Substitutions in a nanobody against a Big-1 domain-containing protein

A positively charged arginine stands out at this site on a Big-1 domain-containing protein from Enterobacteriaceae, in a loop it shares with a serine and a histidine. All structures and effects on binding here are a computer model's estimates, not measurements.

Target sequence: MQSIGYTPIQERANVGTQEINCIDFCVKEGDTPVGGLTLSFLCNGHARLSHTTQVTDKQGIARVYLASETKEDVSIKAFYYDRGELNFQYAIVNFI

Starting nanobody: QVQLVETGGGLVQTGGSLRLSCKASGRTSRLVTMGWFRQAPGKERDFVAKINLLAGETTYADSVKGRFTISRDNASNMVYLLMNNLKPEDTAVYYCAAATNFVDDNGYPEDYDYWGQGTQVTVSS

Here is the predicted structure of the unmutated complex.
């Protein structure tokens, strides 16, 4: 069973600075990393994404950065389709 | 709107080096990608290098890998192109370009929203 997880690298960033947020999304089949998989990303609010798509590395990881000038909580959706089935995960970052 | 101004072009001998600079001004906070293109007389505008302003990732055309380095200073809204081991075939007008969205590695000029006026680089034999 494939799943998408995530590890926040930076999940709180002060607006009006150069701070940005960063999430590692990870794809596994059971406990086995899935490398070479293209993930898609969308977010809400006024944040900018470093990548709208990213390919997972050999550890199954795709790293994405988020920036915003607005104080907001931002939900990021990471997703892909496998034979018509949607696989997805949400993460949240804060701009304070 | 965003304005891009290139500096640092000039005449240099084969094997020499130049550093191009691009200053972005205006509403720069929305930019995600900046890059360099070049155009020789009678040729199309060719991709040289780009940098993801959020991730720091860089991408180079095969013809310049190992010789050119793109870098950025987000605090000053500057992007640089360090060109080493220059060859006569590097002679071109170099353009700075910027986009408000992620740009993939295909290097198409149509993906960029803003352009500078260009700076001439001439590499003599």
């Amino acid at each position: 069973m494939q799943s998408i997880g995530y590890t926040p690298i930076q999940e709180r960033a002060n607006v009006g600075t150069q701070e940005i947020n960063c999430i590692d999304f990870c794809v596994k089949e059971g406990d086995t990393p899935v490398g070479g998989l293209t993930l898609s990303f969308l977010c809400n609010g006024h944040a900018r994404l470093s990548h709208t798509t990213q390919v997972t590395d050999k550890q199954g990881i795709a790293r994405v950065y988020l920036a915003s000038e607005t104080k907001e909580d931002v939900s990021i959706k990471a997703f892909y389709y496998d034979r018509g089935e949607l696989n997805f995960q949400y993460a949240i970052v804060n701009f304070i | 709107q965003v304005q891009l101004v290139e500096t640092g072009g000039g005449l240099v001998q084969t094997g020499g080096s130049l550093r191009l600079s691009c200053k972005a001004s205006g509403r720069t906070s929305r930019l995600v990608t900046m890059g360099w293109f070049r155009q020789a007389p009678g040729k199309e505008r060719d991709f040289v290098a780009k940098i993801n302003l959020l991730a720091g990732e860089t991408t180079y055309a095969d013809s310049v890998k190992g010789r050119f380095t793109i870098s950025r200073d987000n605090a000053s809204n500057m992007v640089y192109l360090l060109m080493n081991n220059l060859k006569p075939e590097d002679t071109a007008v170099y353009y700075c370009a910027a986009a408000t969205n992620f740009v993939d590695d295909n290097g198409y000029p149509e993906d960029y929203d803003y352009w500078g006026q260009g700076t001439q680089v001439t590499v003599s034999s």

Numbering runs sequentially along each chain, without an antibody scheme. The arginine is target R48, and the nanobody's first binding loop, CDR1, sits beside it, with V32 resting against it. CDR2 meets target S50, H51, Y65 and A67, while CDR3 reaches target H51 and T52. Each mutant is compared with the baseline, the best design so far, and every substitution is in the nanobody.

1. Q: What does N52->S/L54->F do in CDR2?

A: It is predicted to be very damaging. In the baseline, N52 hydrogen-bonds to the backbone of target S50, and L54 lies against target S50 and A67. The mutant has no reliable pose. Serine may be too short or phenylalanine too bulky, but their effects cannot be separated.

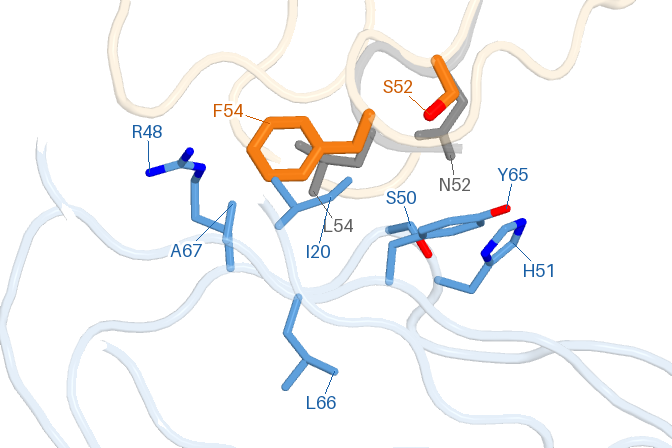
N52->S/L54->F overlaid on the baseline pose near target S50, H51 and A67, with old side chains gray, new ones orange and target residues blue. These views use one predicted model apiece and draw its polar contacts as dashes; the text follows the consensus of the predictions, so the two can differ.

2. Q: How does S29->W fare in CDR1?

A: The modelled interaction gets much weaker. S29 makes a backbone hydrogen bond to target R48 and touches target E69. With tryptophan the binding position becomes uncertain, suggesting that a large ring suits this polar spot poorly.

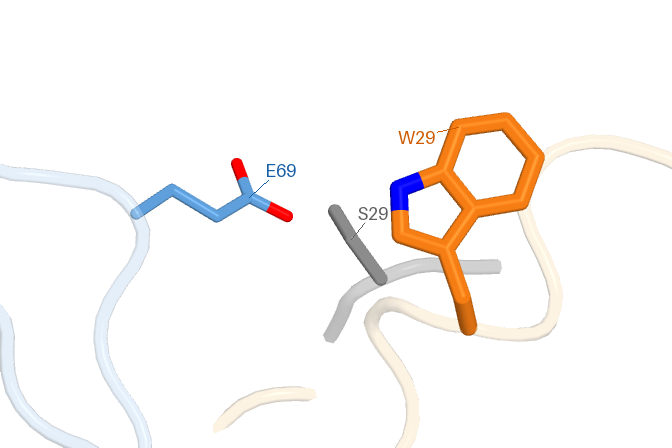
S29->W beside target E69.

3. Q: What follows from L31->P/G107->K, in CDR1 and CDR3?

A: The pair is expected to hurt. Proline grazes target R48 as leucine did, and position 107 has no lasting contact either way. Nearby, S29 trades packing on target E69 for packing on R48, R30 hydrogen-bonds to target Q18, and L54 reaches target I20. These additions evidently do not compensate.

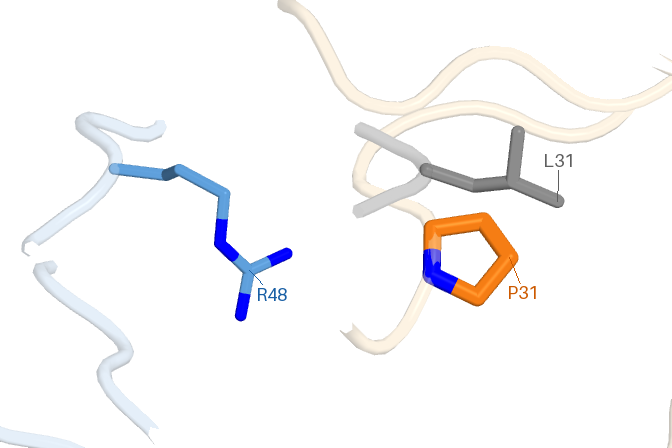
L31->P beside target R48.

4. Q: What is the effect of E57->Y in CDR2?

A: It is predicted to diminish binding sharply. E57 hydrogen-bonds to target H51, and no dependable pose remains with tyrosine. A carboxylate is a good partner for histidine, and the neutral, bulkier ring probably cannot replace it.

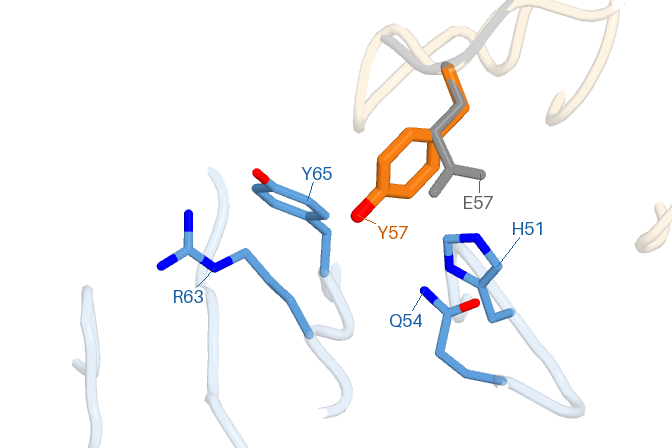
E57->Y overlaid on the baseline pose near target H51, R63 and Y65.

5. Q: What happens with L31->I in CDR1?

A: This is predicted to be highly damaging. L31 only brushes target R48, yet its isomer leaves the nanobody without a clear placement. The contacts do not explain this, though leucine may help shape the loop.

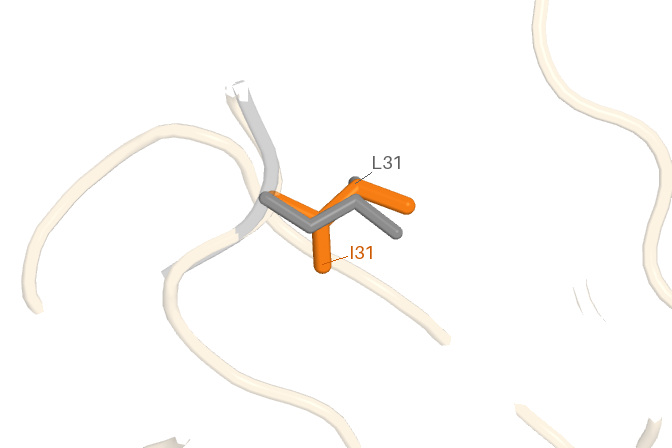
L31->I overlaid on the baseline pose, with no target residue close enough to draw.

6. Q: How does R30->T/F102->L, in CDR1 and CDR3, compare?

A: The modelled interaction is far weaker. R30 sits near the like charge of target R48, and F102 rests on target H51 and T52. Threonine should remove any repulsion, but leucine gives up a flat ring. The pose is unresolved, and either substitution could be responsible.

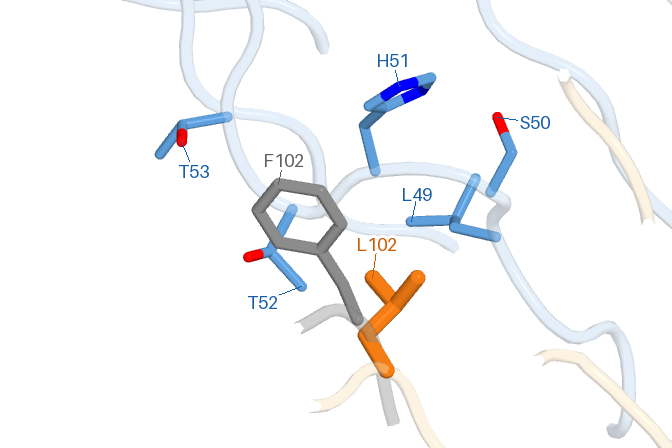
F102->L near target S50, H51 and T52.

7. Q: What comes of L31->V/L54->T, in CDR1 and CDR2?

A: It is expected to hurt badly. L31's light touch on target R48 and L54's packing on target S50 and A67 give way to an uncertain pose. Both new side chains are shorter and branch next to the backbone, which might alter loop shape or packing.

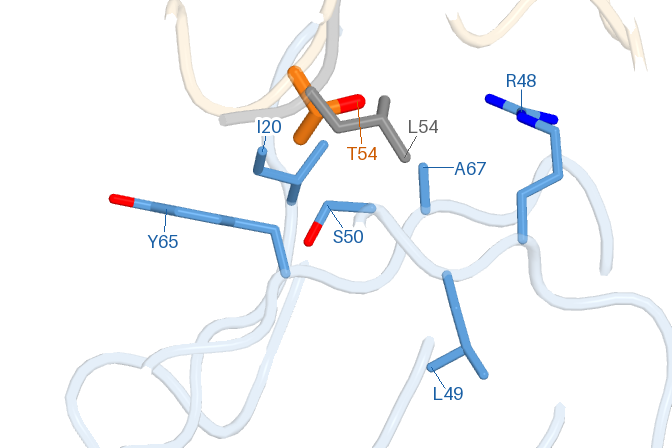
L54->T overlaid on the baseline pose near target I20, S50 and A67.

8. Q: What does F102->Y do in CDR3?

A: It is predicted to boost binding. Tyrosine keeps phenylalanine's packing on target H51 and T52 and also lies against target S50. A hydroxyl-bearing ring plausibly covers this polar stretch better, although no new hydrogen bond from it appears. This mutant becomes the baseline.

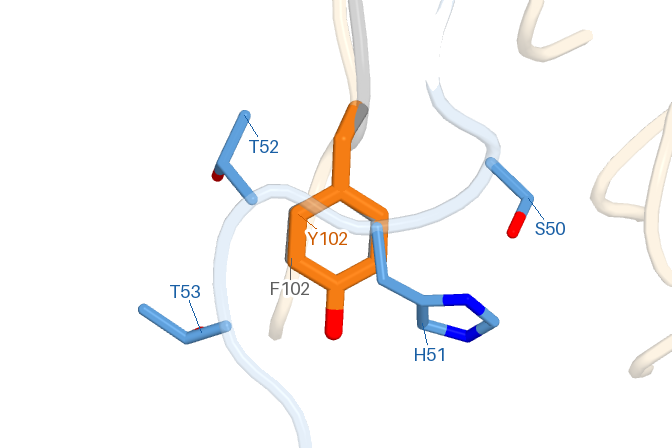
F102->Y near target S50, H51 and T52.

9. Q: How does S29->W/L54->W fare across CDR1 and CDR2?

A: Predicted binding falls steeply. The baseline has S29's backbone bond to target R48 and L54's packing on target S50 and A67, whereas the mutant cannot be placed reliably. S29->W was very damaging alone, so this says little about L54->W.

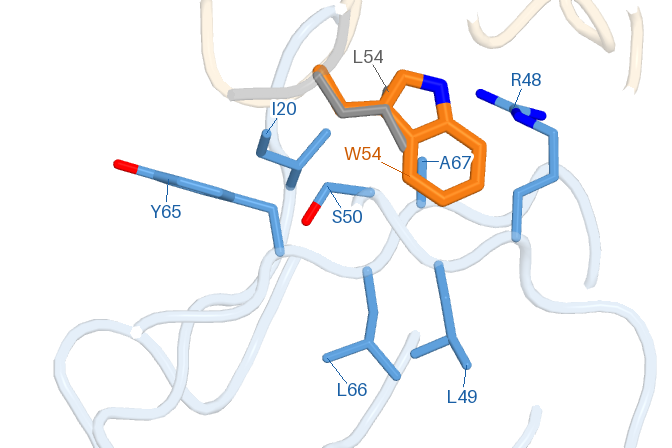
L54->W overlaid on the baseline pose near target I20, S50 and A67.

10. Q: What is the effect of S29->D/E57->N, in CDR1 and CDR2?

A: The modelled interaction gets much weaker. With no settled pose, neither S29's bond to target R48 nor E57's to target H51 can be confirmed. Aspartate might repel target E69, while the shorter, neutral asparagine might fall short of H51.

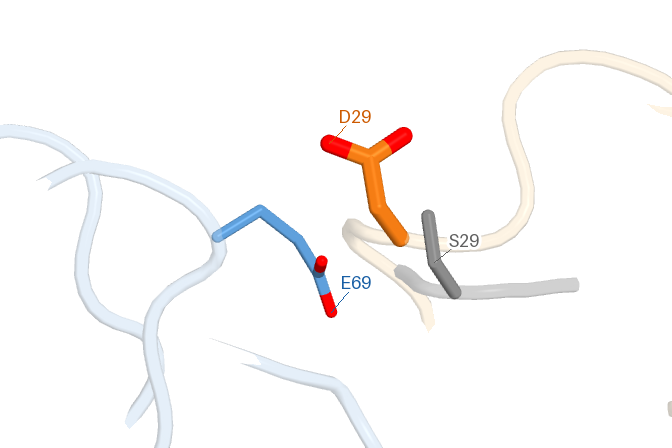
S29->D beside target E69.

11. Q: What follows from L54->Y/A55->K in CDR2?

A: It is predicted to be severely damaging. L54 fits against target S50 and A67, and A55 against target Y65. Enlarging both may crowd this surface, but the mutant's pose is too doubtful to tell.

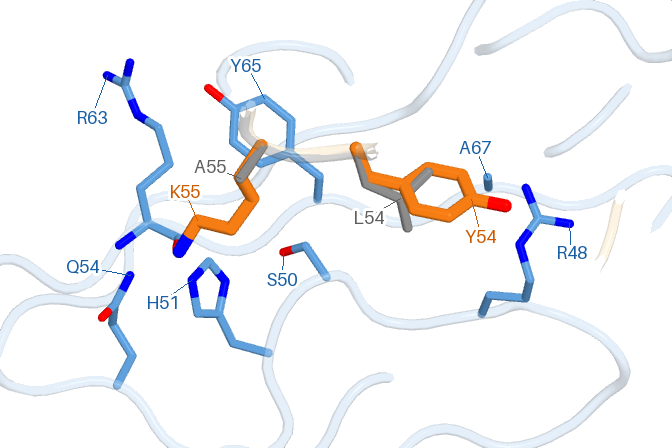
L54->Y/A55->K overlaid on the baseline pose near target S50, Y65 and A67.

12. Q: What happens with T58->L/G107->N, in CDR2 and CDR3?

A: The pair is predicted to be advantageous. Neither position touches the target steadily before or after, so their contacts offer no explanation, and an effect on loop shape is only a guess. Both substitutions join Y102 in the baseline, where S29 now hydrogen-bonds to target E69.

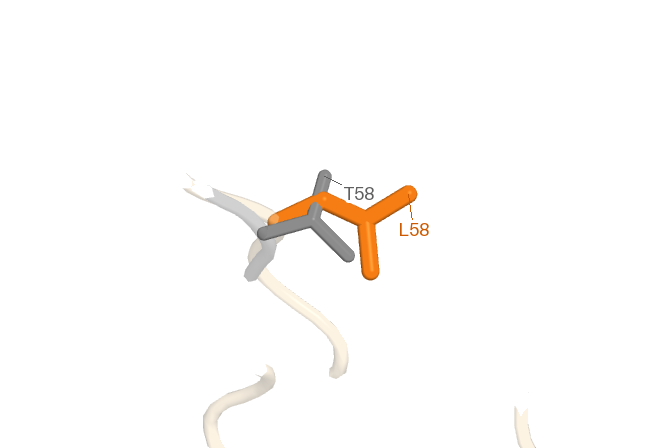
T58->L, with no target residue close enough to draw.

13. Q: How does S29->N/E57->G, in CDR1 and CDR2, compare?

A: It is predicted to diminish binding. N29 keeps the backbone bond to target R48 but lacks serine's hydrogen bond to target E69. Glycine, having no side chain, gives up E57's bond to target H51. Either loss could account for the decline.

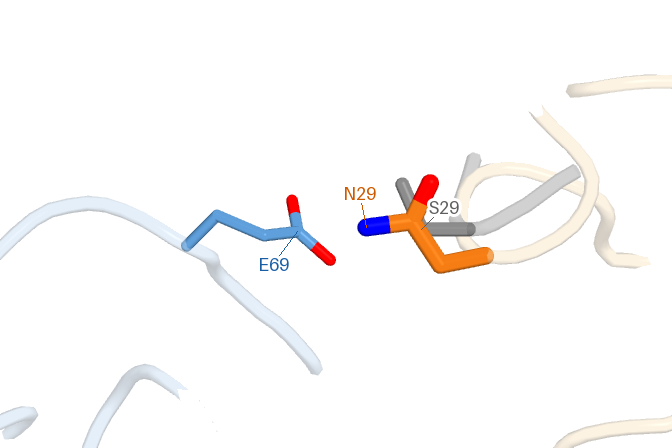
S29->N beside target E69.

14. Q: What comes of S29->N/L54->Y, in CDR1 and CDR2?

A: It is expected to hurt greatly. S29's bonds to target R48 and E69 and L54's packing on target S50 and A67 yield to an unreliable pose. N29 allowed a pose in the previous mutant, which casts suspicion on the bulky Y54 without isolating it.

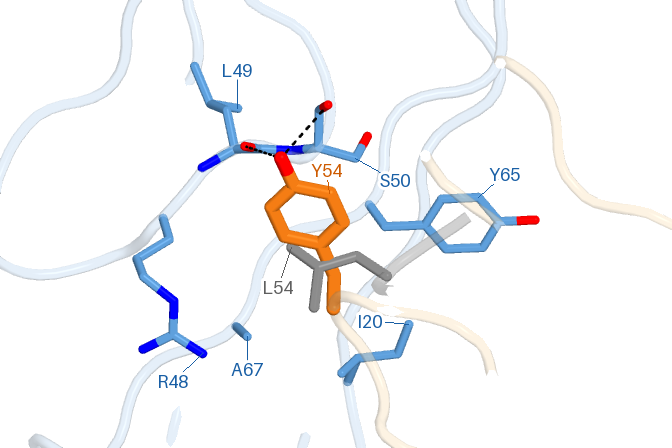
L54->Y near target I20, S50 and A67.

15. Q: What does L54->R/E57->T do in CDR2?

A: The modelled interaction weakens drastically, and no clear pose emerges. Arginine brings positive charge near target R48, where leucine packed on target S50 and A67. Threonine may be too short to inherit E57's bond to target H51. Either could matter.

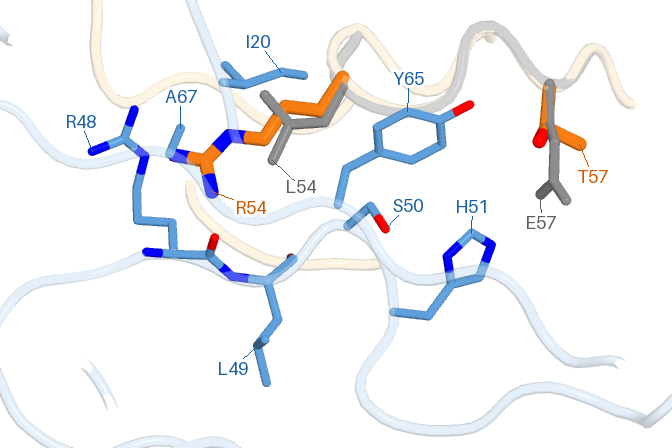
L54->R/E57->T overlaid on the baseline pose near target R48, S50, H51 and A67.

16. Q: How does N52->W/L54->G fare in CDR2?

A: A large loss of binding is predicted. Tryptophan replaces the small amide bonded to the backbone of target S50, and glycine removes the side chain lying on target S50 and A67. Both could plausibly contribute to the poorly defined pose.

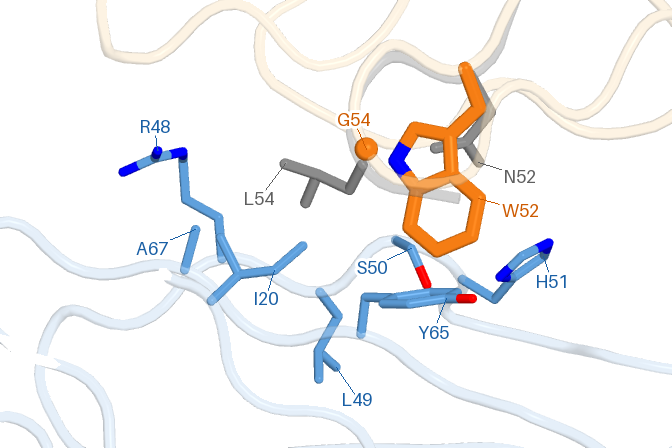
N52->W/L54->G overlaid on the baseline pose near target S50, H51 and A67.

17. Q: What is the effect of T100->G/N101->Q in CDR3?

A: It is expected to help. Position 100 skims target R48 before and after, and position 101 has no lasting contact, so the gain is unexplained. Glycine might let the loop settle differently, but neither substitution is tested alone. Both are kept.

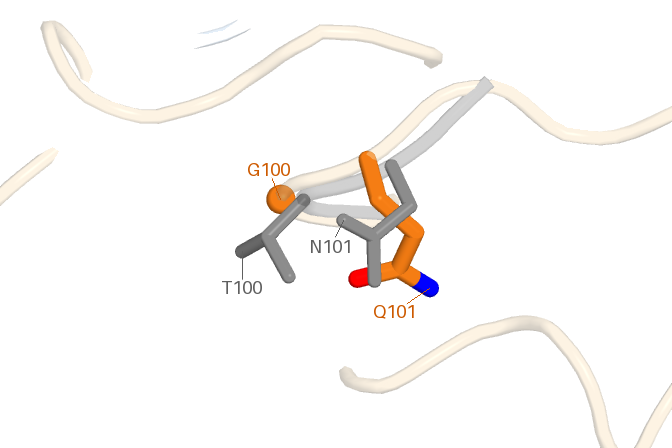
T100->G/N101->Q, with no target residue close enough to draw.

The best design overall carries T58->L/T100->G/N101->Q/F102->Y/G107->N. It is predicted to bind far better than the starting nanobody, with moderate confidence in its interface.

Final nanobody: QVQLVETGGGLVQTGGSLRLSCKASGRTSRLVTMGWFRQAPGKERDFVAKINLLAGELTYADSVKGRFTISRDNASNMVYLLMNNLKPEDTAVYYCAAAGQYVDDNNYPEDYDYWGQGTQVTVSS

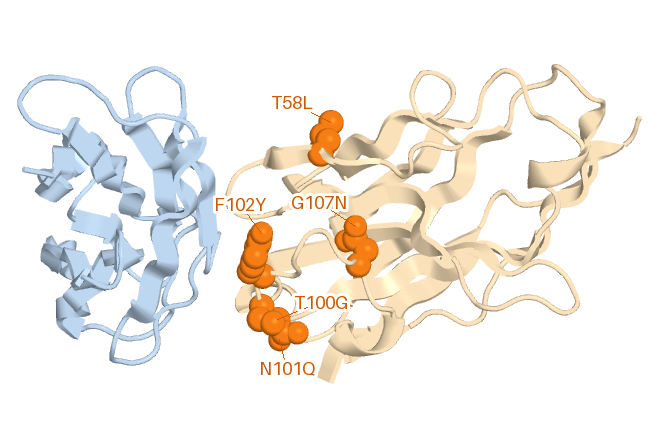
The whole final complex, with the target pale blue, the nanobody pale orange and side chains that differ from the start as orange spheres.

The predictions favor a binder that follows the target loop from R48 to T52. In CDR1, that means a small, polar S29 bonding to target R48 and E69, with V32 packed on R48. In the final design, R30 also makes a backbone bond to target R48 and a salt bridge with E69.

In CDR2, they favor the N52 amide at the backbone of target S50, a medium-sized hydrophobic L54 on target S50 and A67, a small A55 against target Y65, and an acidic E57 for target H51. The evidence for positions 52, 54 and 55 comes only from paired substitutions. In CDR3, they favor an aromatic ring at 102, preferably tyrosine, across target S50, H51 and T52.

The models argue against bulky rings at 29 or 57 and against replacing L54 or L31, despite L31's faint contact. Apart from Y102, the predicted gains come from positions that hardly meet the target, with the contacting side chains left in place.